# Reviewing a nanobody against DNA polymerase III subunit epsilon

The site on DNA polymerase III subunit epsilon from Aeromonadaceae posed a mixed chemical problem. Acidic side chains, which are costly to bury without a partner, lay among loops bearing leucines, aromatic rings and exposed backbone. A nanobody had to accommodate both kinds of surface at once.

Target sequence: MLPLKRLWLARKFADSPWRHLFEPYRGDEIIAIDTETTGLDPRRADVLTIAAVPIRGRRVLTSQRLELTLGASPKLTGDSIRIHGLRHQDLGEGSPTHEALGRLLGFIQNRPLLGYHVRFDIAILSRLTREQFGFELPNRHIELAHLYRRRQLRQNPEIDPNLDFEHMARQLKVPLLARHTAFGDALTTALMYLALAPEPTLNRR

Starting nanobody sequence: QLQLVESGGGLVQAGGSMRLSCAASYNIRYYEMGWHRQAPGKQRELVAKIDLFIPDYADSVKGRFTISRDNTKNTVYLQMNSLKVEDTAVYYCAAYSIFLEKTYWGQGTQVTVSS

Predicted structure:
């Protein structure tokens, strides 16, 4: 969010274990992030799983990934679904949700977050961190679809690029993982990012 | 782009049951899924929709139809019970991306309910 809000949060949490989250990031890493949720409205949905995969330079660091489970997947028939993933308000501080989010914060630090429709993931996670820790995620975020759109329009400014996740992956020749998990999609997102991100020296020619 | 293929339509007697399936080419967890239908000479109408877990139904089908989704199989289902002649239509699977504000449509499957 805005630089003034970031400064205010940095002062508010200066004496907490979270102080470093609000510092400017000066490194070269990006975190590809994705979530599995109970719905598509970030104000009401709960998070079931979170995947975070570091990117450093031109490498996706899959061995250093984080995968968290916050609630059980619904085992309902899906035609009569009752939401059972809303556990954090029942468990409170010291709960599995509080612990999982603390691990997420310690893992991502102040690194930029990359995703597909990343604003959704940031919104739902920020609601949870606000409830559990008193702050929204301060991380910068990078929208994969916007990077793809800019590249397509640079090559042909008259098109309306198709920003569908599957379409982008196929156009960039990035494999679509058969597994439908937050990690699989975060990894695919990371690989697409690398396919889109030019190397500085190569970019001059 | 996301491709949707419906199956399971056909001829059924009034009072009978039928299950439609919609197979998606990729992960449907980004989409609100739905079924629409279009009878001859009528406008296409929403029958049922489901975001990830919470369904919503048109009044004309409540209690008779059930929508479900299996994200691990990229498949959406419509269980139609107590079928009536007025349920005769082409049924279309739809996927709505909130992020892109786009709807993707299947080719449709004919459901014919005979008296």
């Amino acid at each position: 969010m805005l630089p003034l809000k970031r400064l205010w949060l940095a002062r508010k949490f200066a004496d907490s274990p979270w102080r470093h989250l609000f510092e400017p990031y000066r490194g070269d890493e990006i975190i590809a992030i994705d979530t599995e949720t109970t719905g598509l409205d970030p104000r009401r949905a709960d998070v079931l799983t979170i995947a975070a995969v570091p990117i450093r330079g031109r490498r996706v660091l899959t061995s250093q990934r984080l995968e968290l489970t916050l609630g059980a997947s619904p085992k309902l028939t899906g035609d009569s679904i009752r939401i059972h993933g809303l556990r954090h308000q029942d468990l409170g501080e010291g709960s599995p949700t509080h612990e999982a989010l603390g691990r997420l914060l310690g893992f991502i630090q102040n690194r930029p977050l990359l995703g597909y429709h990343v604003r959704f993931d940031i919104a739902i996670l920020s609601r949870l961190t606000r409830e559990q820790f008193g702050f929204e995620l301060p991380n910068r975020h990078i929208e994969l679809a916007h990077l793809y759109r800019r590249r397509q329009l640079r090559q042909n400014p008259e098109i309306d690029p198709n920003l569908d996740f599957e379409h982008m992956a196929r156009q960039l020749k990035v494999p679509l993982l058969a597994r439908h998990t937050a990690f699989g999609d975060a990894l695919t997102t990371a690989l697409m990012y690398l396919a889109l991100a030019p190397e500085p020296t190569l970019n001059r020619r | 782009q996301l491709q949707l293929v419906e199956s399971g339509g056909g001829l059924v007697q009034a009072g009978g049951s039928m299950r439609l399936s919609c197979a998606a080419s990729y992960n449907i967890r980004y989409y609100e899924m739905g079924w629409h239908r279009q009878a001859p000479g009528k406008q296409r109408e929403l029958v049922a929709k489901i975001d990830l877990f919470i369904p919503d139904y048109a009044d004309s089908v409540k209690g008779r139809f059930t929508i479900s989704r299996d994200n691990t199989k990229n498949t959406v289902y419509l269980q139609m019970n107590s079928l009536k002649v007025e349920d005769t239509a082409v049924y279309y699977c739809a996927a709505y991306s909130i992020f892109l504000e786009k709807t993707y449509w299947g080719q449709g499957t004919q459901v014919t309910v005979s008296s």

All structures and binding changes came from computation on predicted interfaces, and none was measured. Residues are numbered sequentially along each chain, without an antibody numbering scheme. Each variant was made from the running best, initially the starting design.

## Phenylalanine 53 to glutamate

With this substitution, the running best was predicted to remain by far the better binder. In the binder's CDR2, Phe53 had rested against the target's Thr38, Leu48, Pro74 and Ile83, whereas the glutamate variant could not be placed reliably. A carboxylate probably gained too little in these largely nonpolar surroundings to repay the loss of its water.

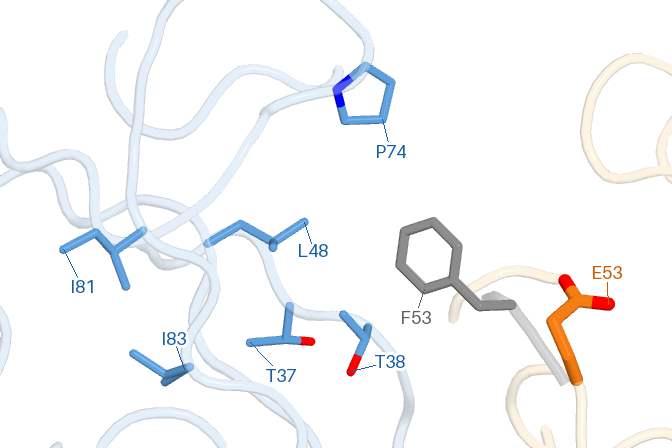
Phenylalanine 53 to glutamate, with the old side chain in gray, the new one in orange and target residues, including Thr38, Leu48, Pro74 and Ile83, in blue. These views use one predicted model apiece and draw its polar contacts as dashes; only those that persist from model to model count as bonds in the text.

## Tyrosine 26 to lysine

Against the running best, the lysine variant lost heavily on predicted affinity. Tyr26, in CDR1, had lain against the target's Phe165, Glu166 and Leu176, and no dependable pose emerged without it. Even with a glutamate nearby, a flexible cation was apparently a poor replacement for a broad ring.

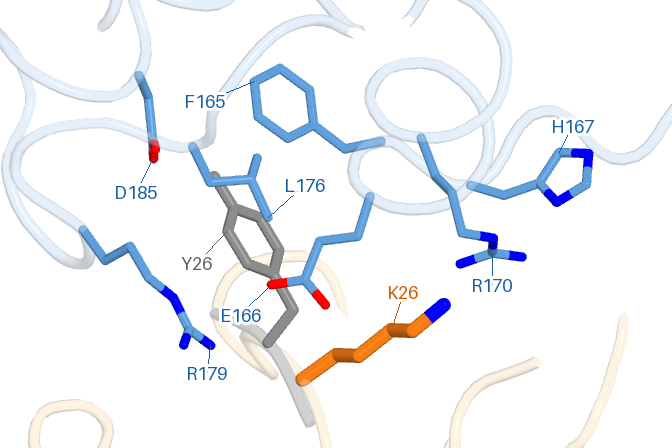
Tyrosine 26 to lysine, near target residues Phe165, Glu166, Arg170 and Leu176.

## Leucine 100 to tyrosine

This CDR3 substitution was flagged for a large predicted affinity loss. The binder's Leu100 had nestled against the target's Leu163 and Asp164. The variant's placement was uncertain, but the longer, rigid tyrosine may have been too bulky for that loop.

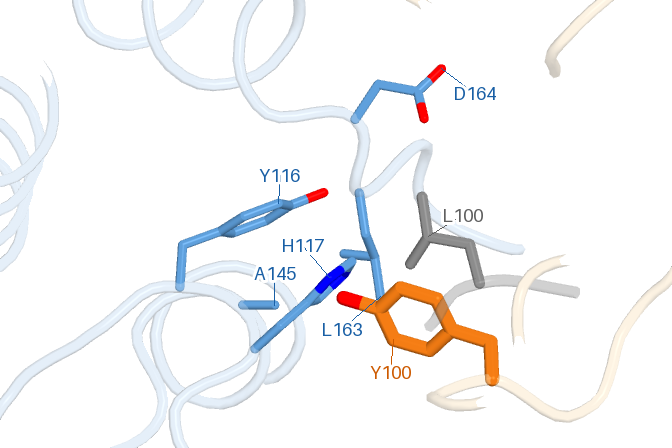
Leucine 100 to tyrosine, with target residues Tyr116, His117, Leu163 and Asp164.

## Leucine 100 to isoleucine

Following the change to isoleucine, modelled binding was sharply reduced. Leucine's contact with the target's Leu163 and Asp164 gave way to an unresolved pose. Isoleucine has the same size but branches nearer the backbone, so this result and the tyrosine one suggested that shape mattered here, beyond hydrophobicity alone.

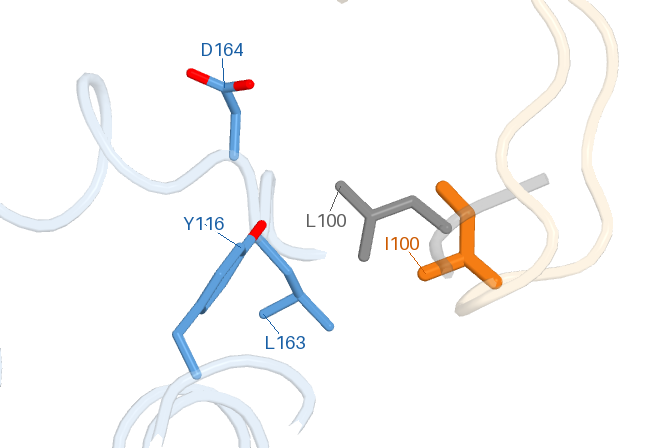
Leucine 100 to isoleucine, beside target residues Tyr116, Leu163 and Asp164.

## Arginine 29 to proline

Had proline been adopted here, the expected result was a far weaker binder than the running best. Arg29, in CDR1, had formed salt bridges with the target's Asp34 and Asp185 and a hydrogen bond to its Thr35 backbone. The variant had no trustworthy pose. Proline could supply neither the charge nor the donor groups, and may also have bent the loop.

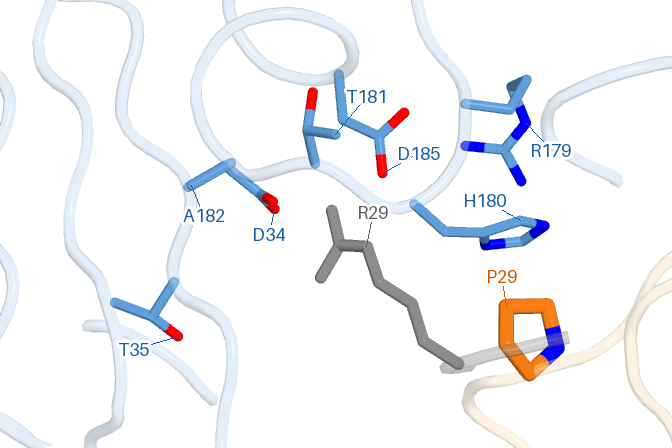
Arginine 29 to proline, with target residues Asp34, Thr35 and Asp185.

## Isoleucine 50 to tryptophan

The tryptophan variant fell far behind the running best on computed affinity. Ile50, in CDR2, had made no lasting contact with the target, and the variant could not be positioned with confidence, so contacts did not explain the loss. The large indole may have displaced neighboring binder residues.

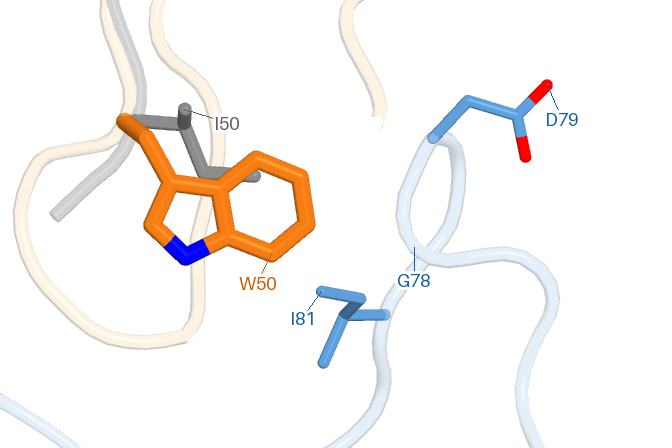
Isoleucine 50 to tryptophan, overlaid on the earlier design's pose near target residues Gly78, Asp79 and Ile81.

## Arginine 29 to leucine

The flag on this substitution was a steep drop in predicted affinity. Leucine could not reproduce arginine's bonds to the target's Asp34, Asp185 and Thr35, and no convincing complex emerged. Since leucine lacks proline's backbone constraint, the simplest reading of both variants was that this acidic patch needed its positive partner.

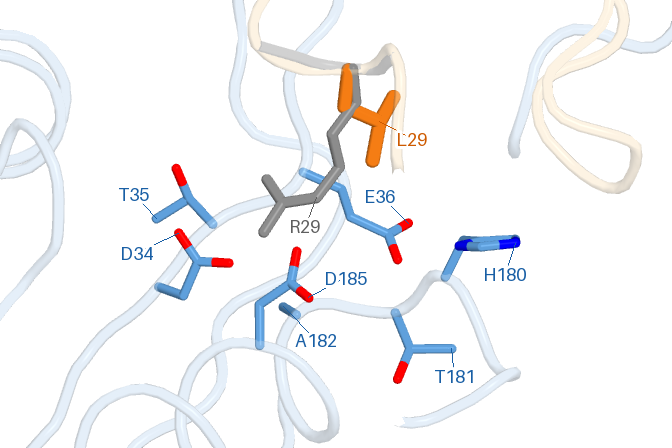
Arginine 29 to leucine, laid onto the earlier design's pose beside target residues Asp34, Thr35 and Asp185.

## Proline 55 to asparagine

After this CDR2 substitution, predicted binding was greatly reduced. The binder's Pro55 had no persistent target partner, and the variant's binding geometry was unclear. Contacts offered no explanation, although proline's rigidity may have helped hold the loop in shape.

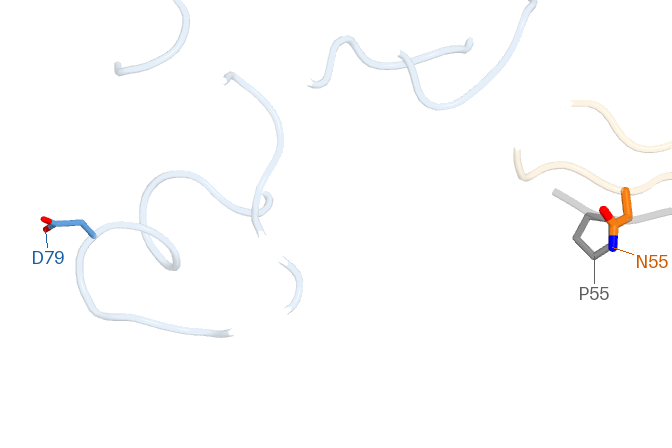
Proline 55 to asparagine, near the target's Asp79.

## Tyrosine 30 to alanine

If alanine went in, the prediction left the running best well ahead as a binder, by a large margin. Tyr30, in CDR1, had leaned on the target's Tyr116 and Phe165 while hydrogen bonding to its Asp185. The variant found no settled pose, plausibly because a methyl group could replace neither the ring nor the hydroxyl.

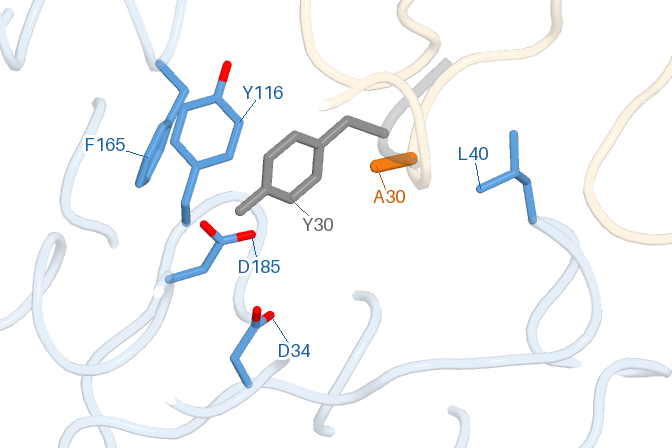
Tyrosine 30 to alanine, superimposed on the earlier design's pose with target residues Tyr116, Phe165 and Asp185.

## Phenylalanine 53 to glycine

Against the running best, the glycine variant lost badly on modelled affinity. It removed the side chain that had met the target's Thr38, Leu48, Pro74 and Ile83, and left the pose in doubt. As with glutamate, lost nonpolar contact was a likely cause, perhaps compounded by a looser backbone.

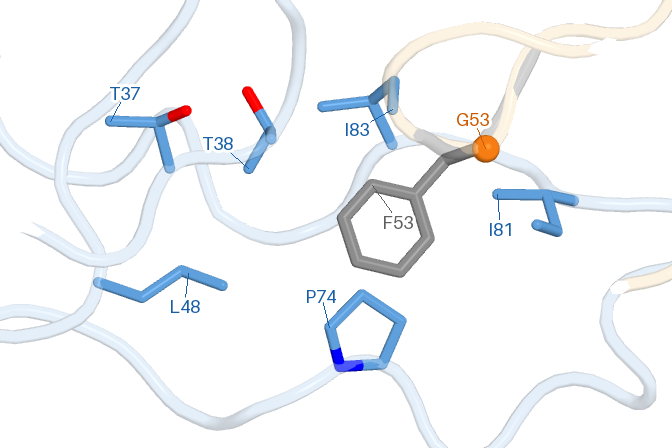
Phenylalanine 53 to glycine, overlaid on the earlier design's pose among target residues Thr38, Leu48, Pro74 and Ile83.

## Isoleucine 98 to proline

This CDR3 substitution was flagged for a predicted affinity gain. Proline touched the target's Leu40 as isoleucine had, and elsewhere the binder's Tyr26 picked up contact with the target's Arg170. The proline ring may have steadied the loop while preserving a nonpolar surface. This variant became the running best.

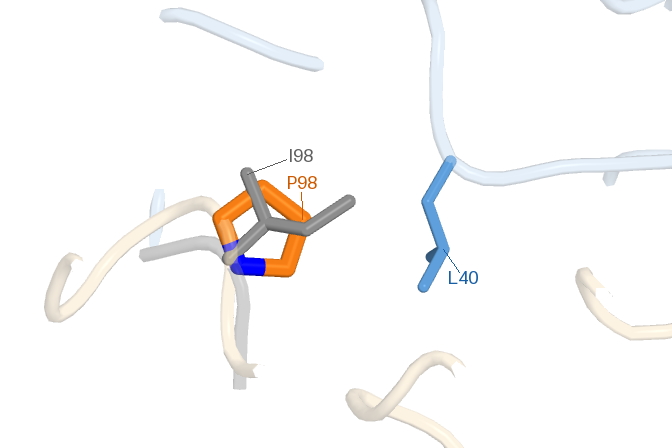
Isoleucine 98 to proline, beside the target's Leu40.

## Phenylalanine 53 to leucine

Following the change to leucine, computed binding was enhanced. In the running best, Phe53 had contacted the target's Thr38, Leu48 and Pro74. Leucine kept only Thr38 but added a hydrogen bond between their backbones. Elsewhere, binder Arg29 settled against target Asp185 and binder Tyr104 hydrogen bonded to target Asp164, while binder Lys102 lost a salt bridge to target Asp160.

A smaller hydrophobe may have let the backbones meet while retaining packing that glutamate and glycine could not offer. Leu53 was carried forward with Pro98.

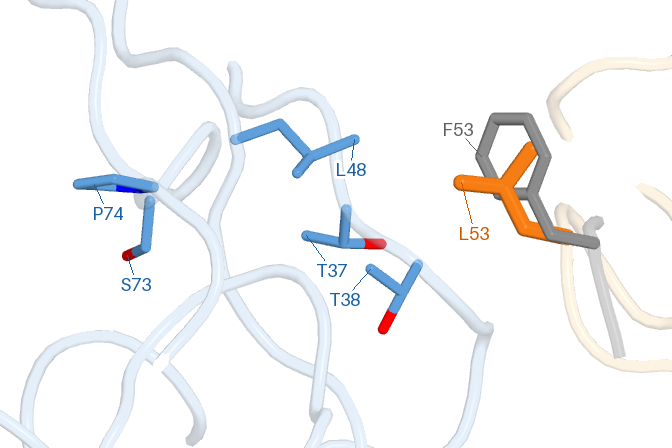
Phenylalanine 53 to leucine, with target residues Thr38, Leu48 and Pro74.

## Tyrosine 57 to asparagine

With asparagine at this CDR2 position, the running best was expected to stay the better binder. Neither side chain engaged the target consistently, and the binder's Asn27 even gained a hydrogen bond to the target's His180. The contacts did not account for the decline, and Tyr57 stayed.

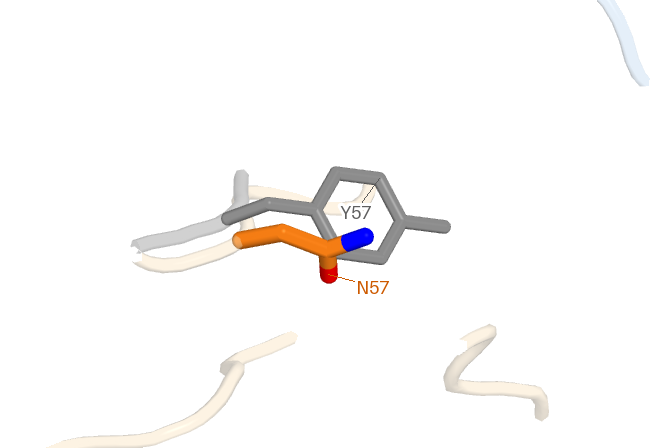
Tyrosine 57 to asparagine, with no target residue near enough to be drawn.

## Aspartate 51 to asparagine

Against the running best, this variant lost by a wide margin on predicted affinity. Both CDR2 residues sat against the target's Gly39 and Leu40 and hydrogen bonded to the Leu40 backbone. Elsewhere, binder Arg29 lost its close packing against target Asp185. So small a change hardly explained the result, though a charged carboxylate may have accepted the backbone hydrogen bond more strongly than an amide.

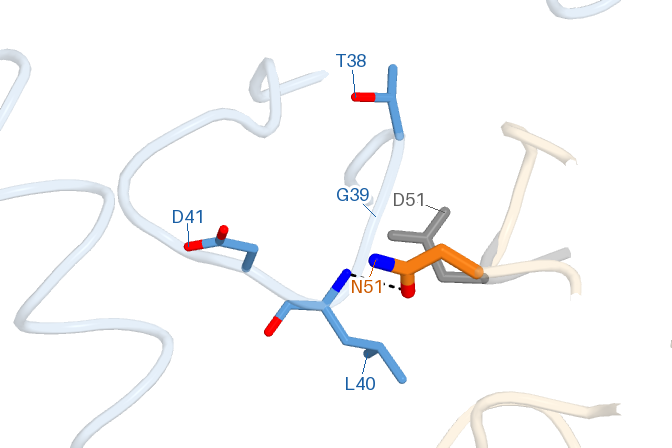
Aspartate 51 to asparagine, alongside target residues Thr38, Gly39, Leu40 and Asp41.

## Tyrosine 104 to valine

Valine drew a flag for a large computed affinity loss. Tyr104, in CDR3, had hydrogen bonded to the target's Asp164, whereas valine made no sustained contact. Packing also lapsed between binder Tyr26 and target Asp164, and between binder Arg29 and target Asp185. Valine presumably lacked the reach and the donor that this position required.

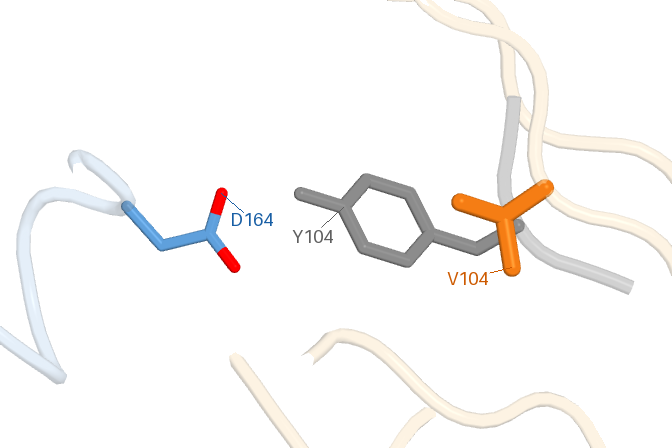
Tyrosine 104 to valine, near the target's Asp164.

## Tyrosine 104 to aspartate

After the change to aspartate, predicted binding fell steeply. Tyrosine's hydrogen bond to the target's Asp164 gave way to a complex that could not be modelled reliably. Like valine, aspartate was short and offered no side-chain donor, and its charge may also have repelled the acidic surface.

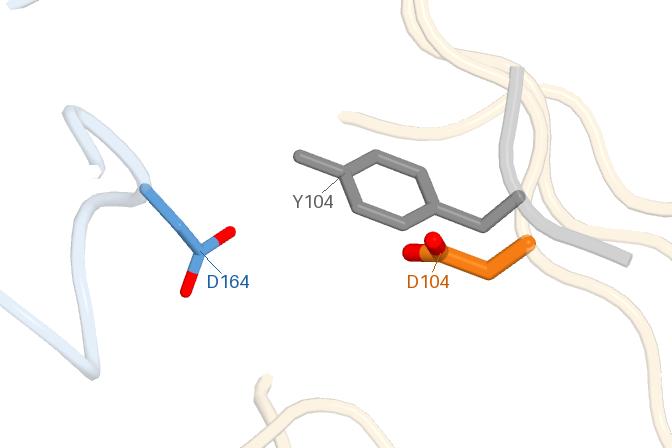
Tyrosine 104 to aspartate, with the target's Asp164.

## Glutamate 32 to isoleucine

Once isoleucine went in, the running best was predicted to be outperformed as a binder. Both side chains at this CDR1 position only grazed the target's Leu40, so contacts left the gain unexplained. Removing a negative charge near a leucine, and facing an acidic site, may have helped. Ile32 joined Pro98 and Leu53 in the running best.

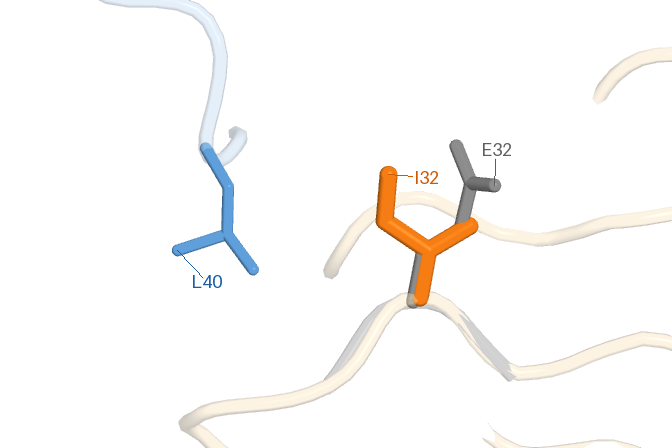
Glutamate 32 to isoleucine, near the target's Leu40.

## Tyrosine 26 to arginine

The arginine variant trailed the running best by a long way on modelled affinity. The binder's Tyr26 by then lay against the target's Asp164, Glu166 and His167. Arginine kept those contacts and added a salt bridge to Asp164, but it approached the target's Arg170, and binder Tyr104 lost its hydrogen bond to Asp164. Repulsion and competition for the aspartate probably outweighed the new bridge. As with lysine, a cation seemed unable to stand in for the neutral ring.

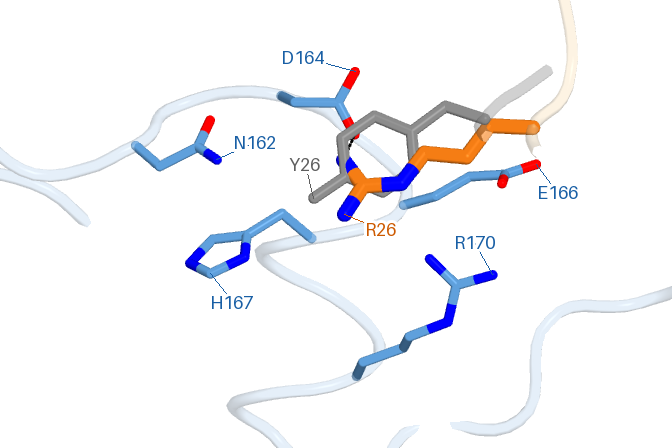
Tyrosine 26 to arginine, among target residues Asp164, Glu166, His167 and Arg170.

## The resulting design and the target's preferences

The best design overall combined glutamate 32 to isoleucine, phenylalanine 53 to leucine and isoleucine 98 to proline. It was predicted to bind far better than the start, with a confidently modelled interface.

Final sequence: QLQLVESGGGLVQAGGSMRLSCAASYNIRYYIMGWHRQAPGKQRELVAKIDLLIPDYADSVKGRFTISRDNTKNTVYLQMNSLKVEDTAVYYCAAYSPFLEKTYWGQGTQVTVSS

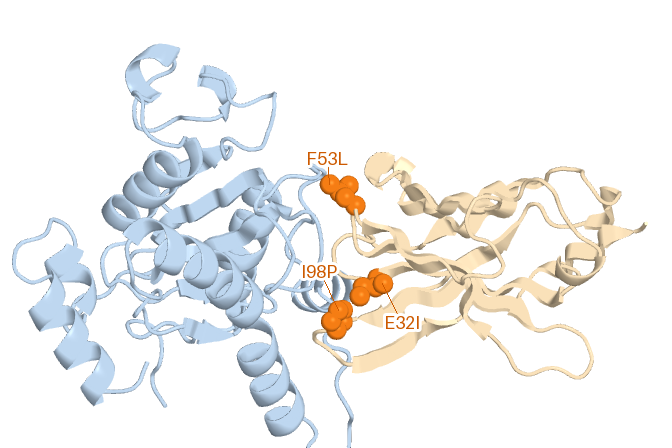
The whole final complex, with the target in pale blue, the binder in pale orange and the side chains that differ from the start as orange spheres.

On the acidic surface, the predictions favored precisely placed partners: an arginine at binder position 29 for the target's Asp34 and Asp185, and tyrosines at 30 and 104 to hydrogen bond with its Asp185 and Asp164, respectively. Position 26 was best served by a neutral aromatic ring.

Along the target's loop from Thr38 to Leu40, they favored aspartate at binder position 51, leucine at 53, proline at 98 and a nonpolar isoleucine at 32. Leucine at 100 suited the target's Leu163 and Asp164. The binder's Tyr31, Leu52 and Phe99 also lined the interface, the last against the target's Tyr116 and His117, but were never varied.

The predictions argued against adding positive charge at binder position 26 merely because the site was acidic, placing carboxylates at 53 or 104, neutralizing 29 or 51, stripping the side chains at 30, 53 or 104, and reshaping Leu100. They also favored keeping the binder's Ile50, Pro55 and Tyr57, where the substitutions tried were costly even though none of these residues held a steady contact with the target.